# Side-chain substitutions in a minibinder against a Rhynchospora RWP-RK protein

The target is an RWP-RK domain-containing protein from Rhynchospora, and the sequence used may represent only one domain of it.

Target sequence: MEEAGLSLCNPMDVDPRARRFALNFDQVAQKFNVPIGKAAKEFQLSTSTLKLRCRELGFEKWPYPKLKSLRNLVNDLTEYRVRGFQNIAEEISEEIESIKENPSLGIKAETKILRQQMYELKKKKRRRIDASTS

The starting design is a helical minibinder of 93 residues: SEELTRQAVELGLQAADRQVAIFEVTDPEDIARHLRIGARTGERAAEAEEGEVVEDEEIEEEMEGLPEEDALLAIAVRYYTVKAVRELKEALQ

Folding the sequences together gives this model.
Amino acid sequence: MEEAGLSLCNPMDVDPRARRFALNFDQVAQKFNVPIGKAAKEFQLSTSTLKLRCRELGFEKWPYPKLKSLRNLVNDLTEYRVRGFQNIAEEISEEIESIKENPSLGIKAETKILRQQMYELKKKKRRRIDASTS
Amino acid sequence: SEELTRQAVELGLQAADRQVAIFEVTDPEDIARHLRIGARTGERAAEAEEGEVVEDEEIEEEMEGLPEEDALLAIAVRYYTVKAVRELKEALQ
């Protein structure tokens, strides 16, 4: 049977282990830029089944939240014209790619601190903008 | 290869020793203020659980005393300082 049938052969009636096993790392990694729930739907799996496959492939946590956080940081850095920020954004972009190749990698210490500092700076700037528009 | 990497780390350590030079000031109080902001910001980042960032009134007050351009430059210097320390630790392992 090439495809899930119509009336009697749907994905839930076939062996979920067989469908899960068909996913290799590269196929799973193509969905790292969306939340795990959406990725599971696109693979026609439950979230629990996708998590099990991730563990079989060697990683525990879906990296989307970590990757989204770093992409937002890169975007923030590119909004400022400060000496050195371009190089930093490039380094964090490389860190993003490294995490996509190995989702178990943690965010580097300098990147975590930078993320917090940029948040504080943006909050200061937003308060001043709000005050100026009243 | 490795010699170029070592040169980059050495430059980062020199930047750490000269953080004030990037602000173009040598006043110890300005250095101290910058370090307090950085240290307290790092503490808040470590305290945050699943939530985003923790609000901190003392950070906000200290930030009011710094022009935005100086704060941005200090952020860049701190990034390279922390990176250089991390890379040195790894090289010594």
């Amino acid at each position: 049977m090439e495809e899930a049938g119509l009336s009697l052969c749907n994905p839930m009636d076939v062996d979920p282990r067989a469908r899960r096993f068909a996913l290799n790392f590269d196929q799973v990694a193509q969905k790292f830029n969306v939340p795990i729930g959406k990725a599971a739907k696109e693979f026609q799996l439950s979230t629990s089944t996708l998590k099990l496959r991730c563990r079989e492939l060697g990683f525990e946590k879906w990296p989307y939240p970590k990757l989204k956080s770093l992409r937002n940081l890169v975007n923030d850095l590119t909004e400022y014209r400060v000496r050195g920020f371009q190089n930093i954004a490039e380094e964090i972009s490389e860190e993003i790619e490294s995490i996509k190749e190995n989702p178990s990698l943690g965010i580097k210490a300098e990147t975590k601190i930078l993320r917090q500092q940029m948040y504080e700076l943006k909050k200061k700037k937003r308060r001043r903008i709000d005050a100026s528009t009243s | 290869s490795e010699e170029l990497t070592r040169q980059a780390v050495e430059l980062g350590l020199q930047a750490a020793d000269r953080q004030v030079a990037i602000f173009e000031v040598t006043d110890p109080e300005d250095i101290a203020r910058h370090l307090r902001i950085g240290a307290r910001t790092g503490e808040r980042a470590a305290e945050a659980e699943e939530g985003e960032v923790v609000e901190d009134e003392e950070i906000e007050e200290e930030m009011e005393g710094l022009p935005e351009e100086d704060a941005l430059l200090a952020i860049a210097v701190r990034y390279y300082t922390v990176k250089a320390v991390r890379e040195l630790k790894e090289a010594l392992q």

The site is largely helical. It combines nonpolar target residues (Tyr80, Phe85, Ile88, Ile113, Leu114 and Leu121) with polar ones (Glu91, Glu110, Gln117 and Lys124). At the outset, binder helix 4 lies across this surface, while helices 2 and 3 and the loop between them meet the target stretch from Gln116 to Arg127.

All complexes described here are models, so every binding outcome is a prediction and not a measurement. Each mutant is made from the running best and compared with it.

## The central loop and helix 4

The first mutant, V54A, shortens a binder loop valine that only grazes target Gln116 and Glu120. It is predicted to be harmless but no improvement, and is not kept. Ala54 has no steady contact, and the pose shifts: binder Thr41 and Val53 leave target Gln116, while binder Glu68 forms a salt bridge with target Lys125. These changes may offset one another.

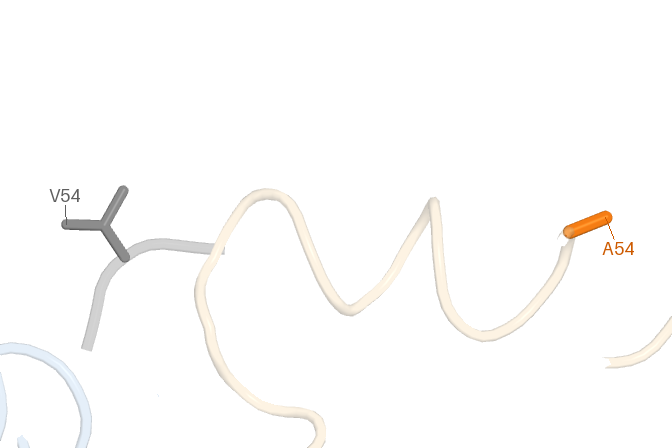
The V54A site, with the old binder laid onto the new pose and the old side chain gray and the new one orange; target residues, blue in these close-ups, are too distant to appear here. Throughout, dashed lines are the polar contacts of just the one model drawn; only those that persist from model to model count as bonds in the text.

Y79H replaces a helix 4 tyrosine that rests against target Ile88, Glu110 and Leu114 and hydrogen-bonds to Glu91. The prediction is neutral, so tyrosine stays. Histidine loses Leu114 but retains the other contacts, suggesting that a smaller polar ring can do much the same job.

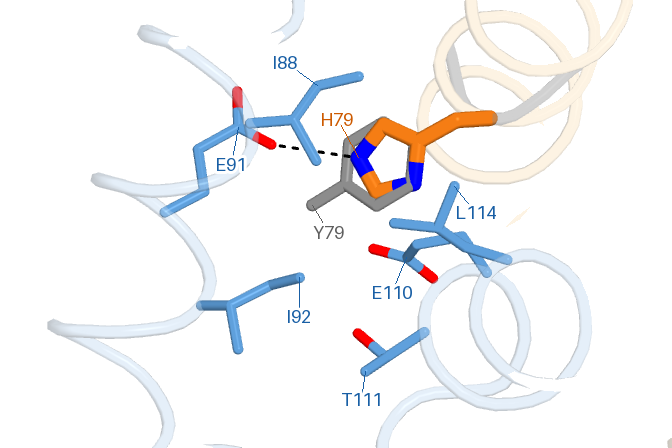
Y79H with target Ile88, Glu91, Ile92, Glu110, Thr111 and Leu114.

E68Q removes the charge from a helix 4 glutamate in light contact with target Tyr80, Leu121 and Lys125. This too is predicted to be harmless, without gain, and is set aside. Gln68 only brushes Tyr80, so the charge probably contributes little in this pose.

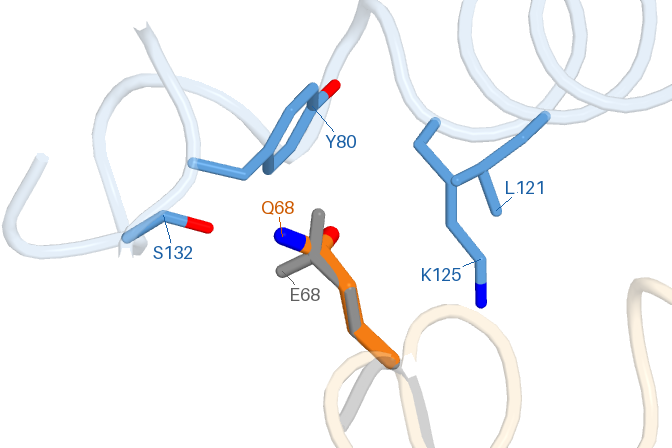
E68Q with target Tyr80, Leu121, Lys125 and Ser132.

In the loop, V53L enlarges a valine lying against target Gln116 and Tyr119. Predicted binding is essentially unchanged, and valine is retained. Leucine keeps Tyr119 and trades Gln116 for Arg115, and binder Glu68 pairs with target Lys125. Either aliphatic side chain appears to suit this surface.

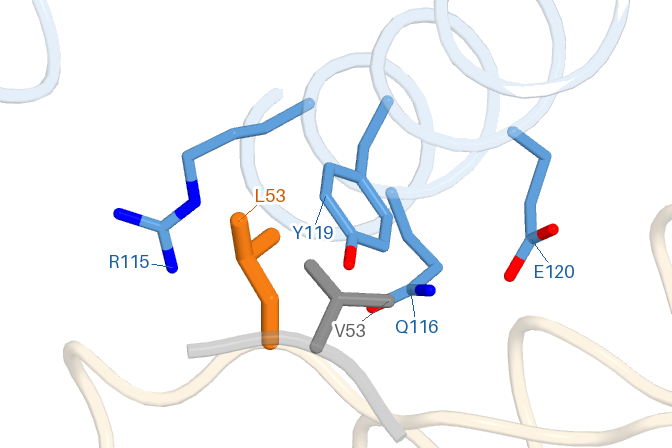
V53L with target Arg115, Gln116, Tyr119 and Glu120.

## Helices 2 and 3 and the adjoining loops

A45P puts proline in helix 2, where alanine has no steady target contact. The substitution is predicted to be harmless, though not helpful, and is dropped. Pro45 also makes no lasting contact. Binder Thr41 leaves target Gln116 and Gln117, and binder Glu55 loses its hydrogen bond to target Tyr119, hinting that these interactions are dispensable.

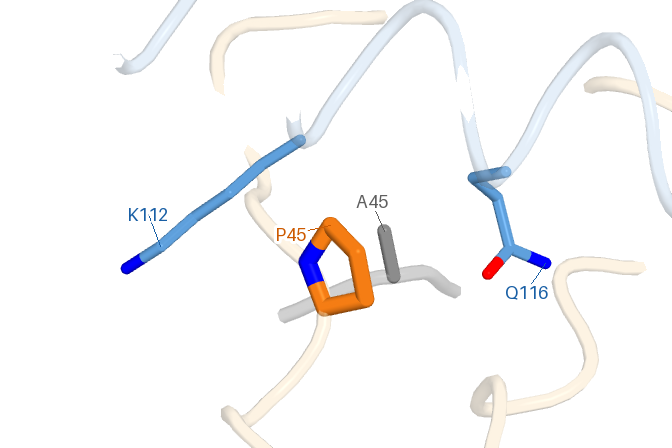
A45P with target Lys112 and Gln116.

V25A trims a valine in the loop after helix 1 that makes no stable contact with the target. It is predicted to be helpful, and the mutant becomes the running best. Ala25 is likewise out of contact, but binder Met63 now meets target Glu120 and binder Arg78 hydrogen-bonds to target Gln117. The benefit is presumably indirect.

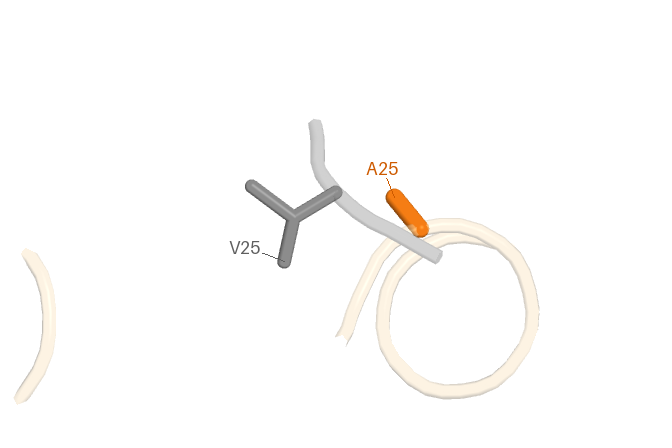
The V25A site, with no target residue near enough to draw.

I59E introduces a charge in helix 3, where isoleucine leans on target Glu120. The models predict harm, and isoleucine stays. Glu59 finds no steady partner and the pose moves, separating binder Thr41 from target Ile113, Gln116 and Gln117, although binder Glu68 gains a salt bridge to target Lys125. Lost nonpolar contact and repulsion from Glu120 are plausible causes.

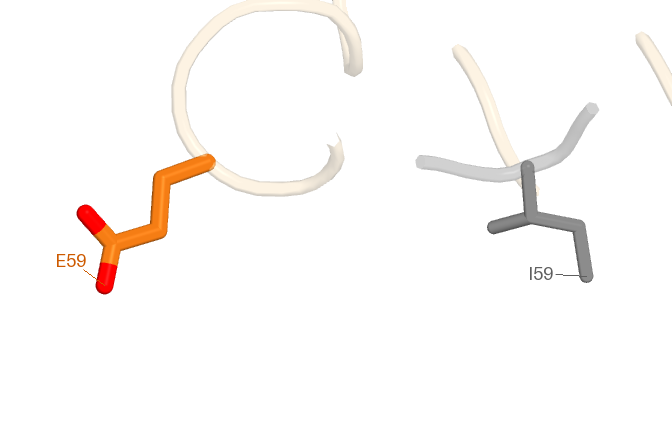
The I59E site, with the old binder laid onto the new pose and no target residue in range.

E47A removes a helix 2 glutamate that has no persistent target partner. It is predicted to be very harmful and is discarded. Ala47 has no partner either, yet hydrogen bonds vanish between the binder Ala45 backbone and target Lys112, and between binder Arg78 and target Gln117. The glutamate may support the binder's local structure, but its contacts do not show this.

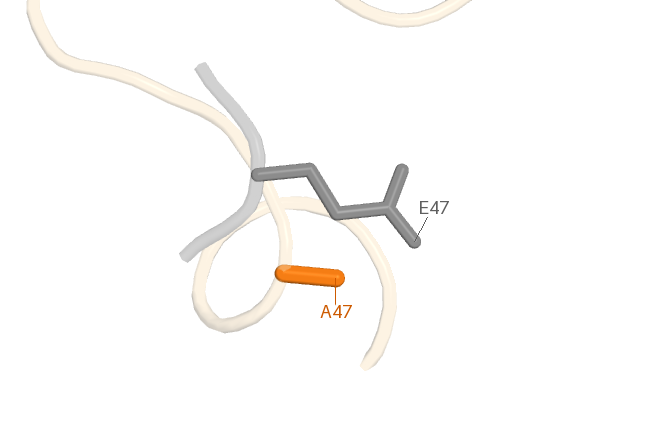
The E47A site, with no target residue close by.

## The polar rim of the interface

The next mutant combines E55D, E68D and K83Y. In the binder loop, Glu55 contacts and hydrogen-bonds to target Tyr119 and forms a salt bridge with Lys123. In helix 4, Glu68 grazes target Tyr80 and Lys125, and Lys83 lies against target Glu91 and Glu110. The combination is predicted to be severely harmful and is not adopted. It cannot be placed reliably on the target, so its new contacts are unknown. Shorter acids and the loss of a positive charge beside target glutamates could each contribute.

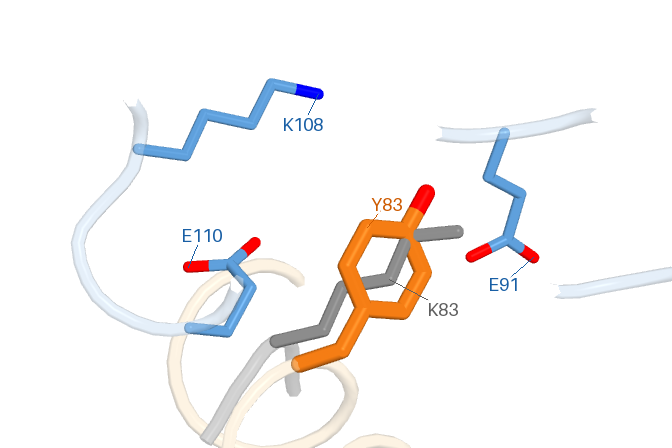
K83Y with target Glu91, Lys108 and Glu110.

R44A, E50D and A71M are also made together. Binder Arg44 in helix 2 skims target Gln116, loop residue Glu50 rests on target Lys66, and Ala71 in helix 4 skims target Leu121. The net prediction is neutral, and none is carried forward. Ala44 settles against Gln116, and Met71 lightly touches Gln117 and Leu121. Asp50 forms a salt bridge with Lys66, contacts Ile107 and makes a backbone hydrogen bond to Arg115. Losses elsewhere, including the packing of binder Arg78 on target Ile113 and Gln117, may cancel these gains.

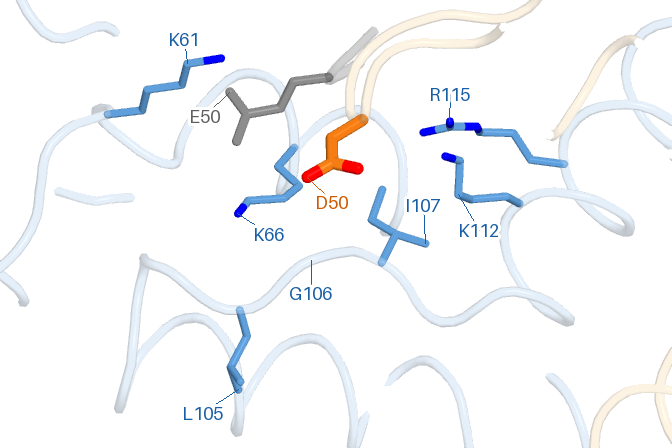
E50D with target Lys61, Lys66, Leu105, Gly106, Ile107, Lys112 and Arg115.

Q14E adds a negative charge in helix 1, at a glutamine with no steady target contact. This is predicted to be harmful, so glutamine remains. Glu14 just reaches target Arg83, and despite some new contacts elsewhere, binder Arg78 loses target Gln117 and binder Met63 loses target Glu120. A glancing approach to an opposite charge apparently does not compensate.

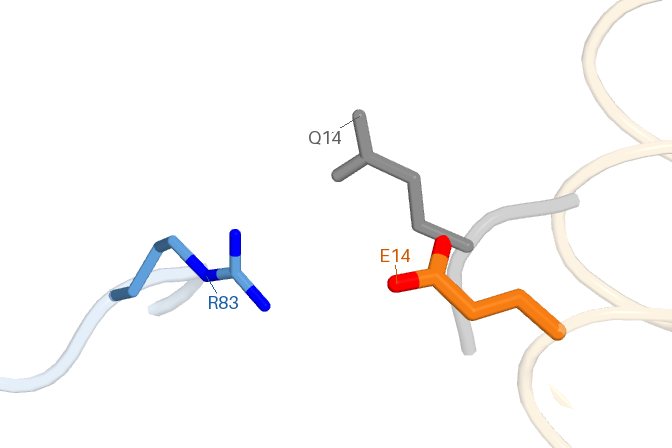
Q14E with target Arg83.

Another mutant carries L4M, E50M and E60R. Binder Leu4 in helix 1 has no regular target contact, and Glu50 rests on target Lys66. Glu60 in helix 3 forms salt bridges with target Lys123 and Arg127 but sits near the like-charged Glu120. Together the substitutions are predicted to be helpful, and all three enter the running best. None of the new side chains holds a steady contact. The pose shifts, with binder Thr41 leaving the target, Met63 meeting target Gln117 and binder Glu64 making a backbone hydrogen bond to target Lys124. The new seating may account for the gain, but no single substitution can be credited.

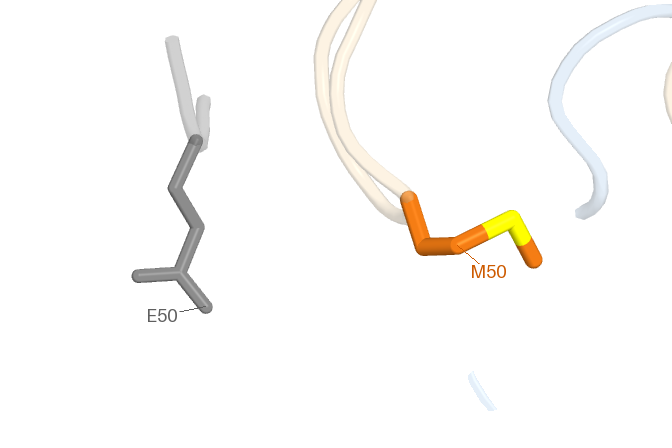
The E50M site, with the old binder laid onto the new pose and no target residue near enough to show.

## Helix 4 and the helix 1 flank

K83R alters the helix 4 lysine that now forms a salt bridge with target Glu91 and lies against Glu110. Although conservative, it is predicted to be strongly harmful, and lysine is kept. Arginine preserves both interactions. Binder Leu72 and Ala76 gain contact with target Met118 and Phe85, respectively, while binder Met63 loses target Gln117. The contacts do not explain so large a penalty, though a bulkier side chain may fit poorly here.

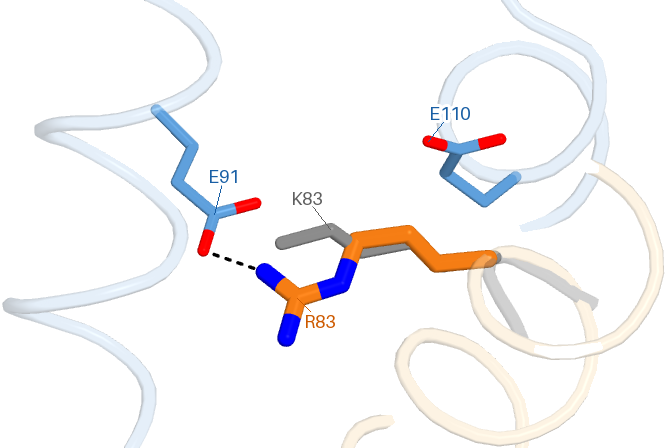
K83R with target Glu91 and Glu110.

E24M replaces a glutamate in the loop after helix 1 that brushes target Arg83. The predicted harm is large, and the mutant is abandoned. Met24 has no steady contact, binder Ala76 gains target Phe85, and binder Met63 again loses target Gln117. A loose attraction to the arginine may have helped position this flank.

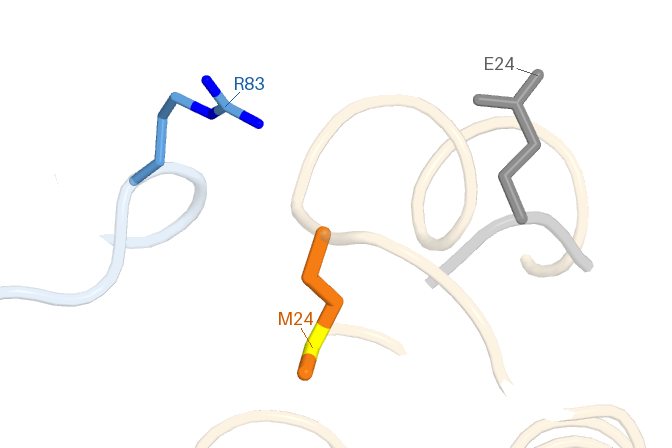
E24M with target Arg83, the old binder laid onto the new pose.

Nearby in helix 1, V20E changes a valine that lightly touches target Arg83 and Gly84. It is also predicted to be very harmful and is not retained. Glu20 makes no stable contact, even with the arginine, and binder Met63 parts from target Gln117. The position may need a nonpolar side chain for the binder's own packing.

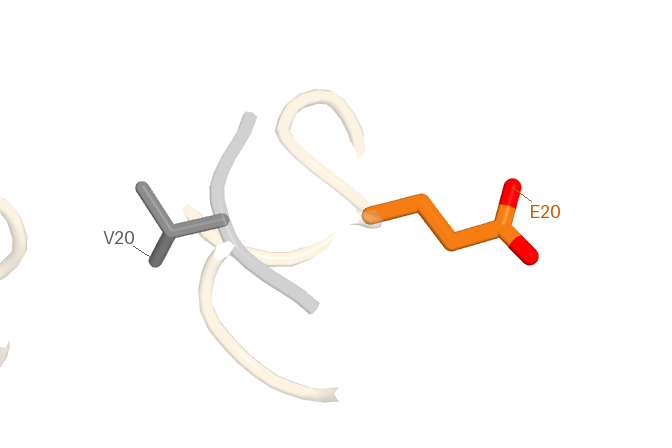
The V20E site, with the old binder laid onto the new pose and no target residue within range.

L35R places a positive charge in helix 2, where leucine has no lasting target contact. The models predict a helpful effect, making this mutant the running best. Arg35 itself stays out of contact, but binder Arg78 hydrogen-bonds to target Gln117. Binder Tyr79 exchanges its hydrogen bond to target Glu91 for packing against Glu91 and Ile92, and binder Lys83 loses its salt bridge to Glu91. An indirect adjustment of helix 4 may underlie the gain.

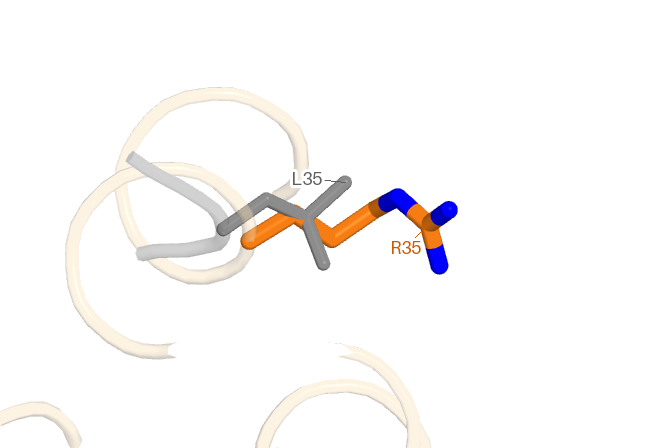
The L35R site, with no target residue close enough to appear.

D17R reverses the charge of a helix 1 aspartate that lacks a steady target partner. It is predicted to be markedly harmful, so aspartate stays. Arg17 has no partner either, and binder Tyr79 returns to hydrogen bonding with target Glu91, giving up its packing on Glu91 and Ile92. That reversal may contribute, but the contacts leave the size of the loss unexplained.

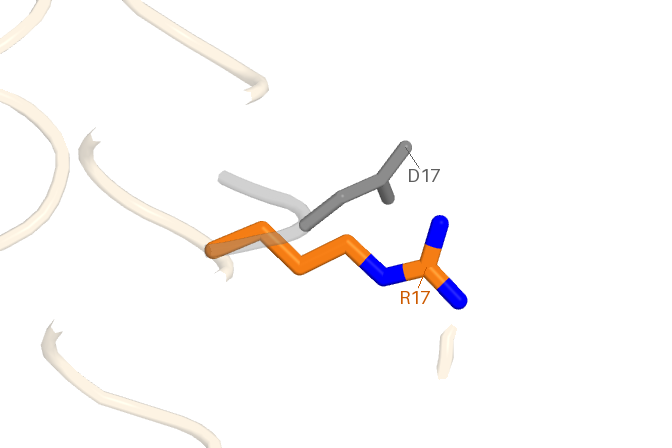
The D17R site, with no target residue in range.

T26D adds an acid to the loop after helix 1, at a threonine with no regular target contact. Predicted to be harmless but no better, it is not adopted. Asp26 remains out of contact, while binder Ile75 gains target Met118. The position appears to tolerate either small polar residue.

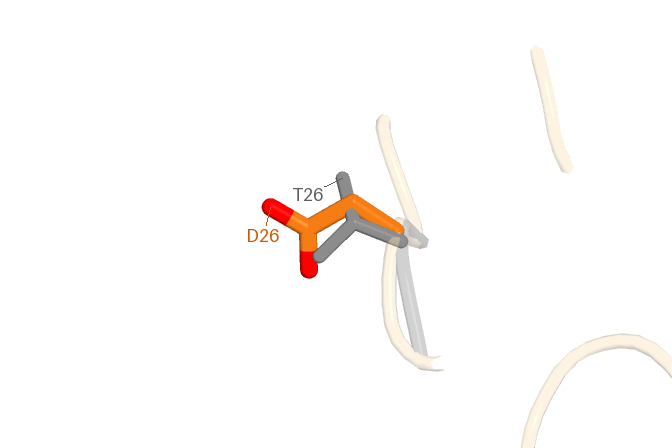
The T26D site, with no target residue nearby.

## The complete interface

The best design overall carries L4M, V25A, L35R, E50M and E60R. It is predicted to bind far better than the start, and its interface is modelled with confidence.

Final sequence: SEEMTRQAVELGLQAADRQVAIFEATDPEDIARHRRIGARTGERAAEAEMGEVVEDEEIREEMEGLPEEDALLAIAVRYYTVKAVRELKEALQ

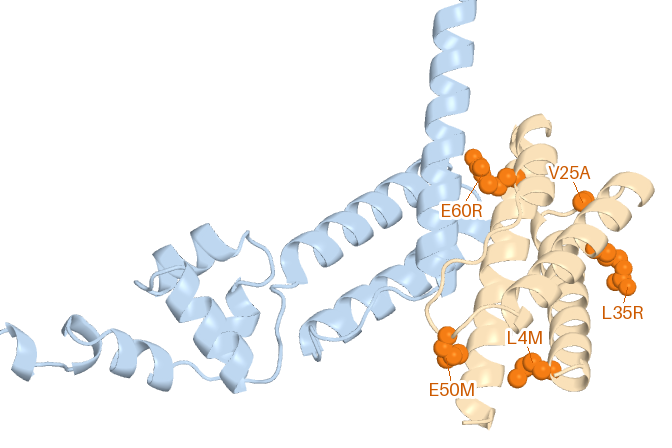
The final complex, with the target pale blue, the binder pale orange and the side chains that differ from the start as orange spheres.

The predictions favor an interface built on binder helix 4. Its nonpolar face, Leu72, Ile75 and Tyr80, covers target Tyr80, Phe85 and Ile88, while binder Val82 meets target Ala109 and Glu110. Position 79 suits a polar ring beside target Ile88 and Glu91, with histidine tolerated in the starting design. Long basic side chains serve the polar edge: binder Arg78 hydrogen-bonds to target Gln117, Lys83 lies against target Glu91 and Glu110, and Arg86 pairs with Glu110 despite the nearby target Lys108.

Around this helix, binder Phe23 covers target Val82 and Gly84, and binder Val53 and Val54 meet target Ile113. Backbone hydrogen bonds join binder Gly51 to target Lys112, and binder Glu64 and Leu66 to target Lys124. Binder Glu68 pairs with target Lys125, although its charge was dispensable in the starting design.

In the backgrounds tested, the predictions disfavor acids at binder positions 14, 20 and 59, arginine at 17 or 83, methionine in place of Glu24 and alanine in place of Glu47. None of the retained side chains makes a steady target contact, so the models also favor attention to positions outside the interface, which may govern how the binding face is seated.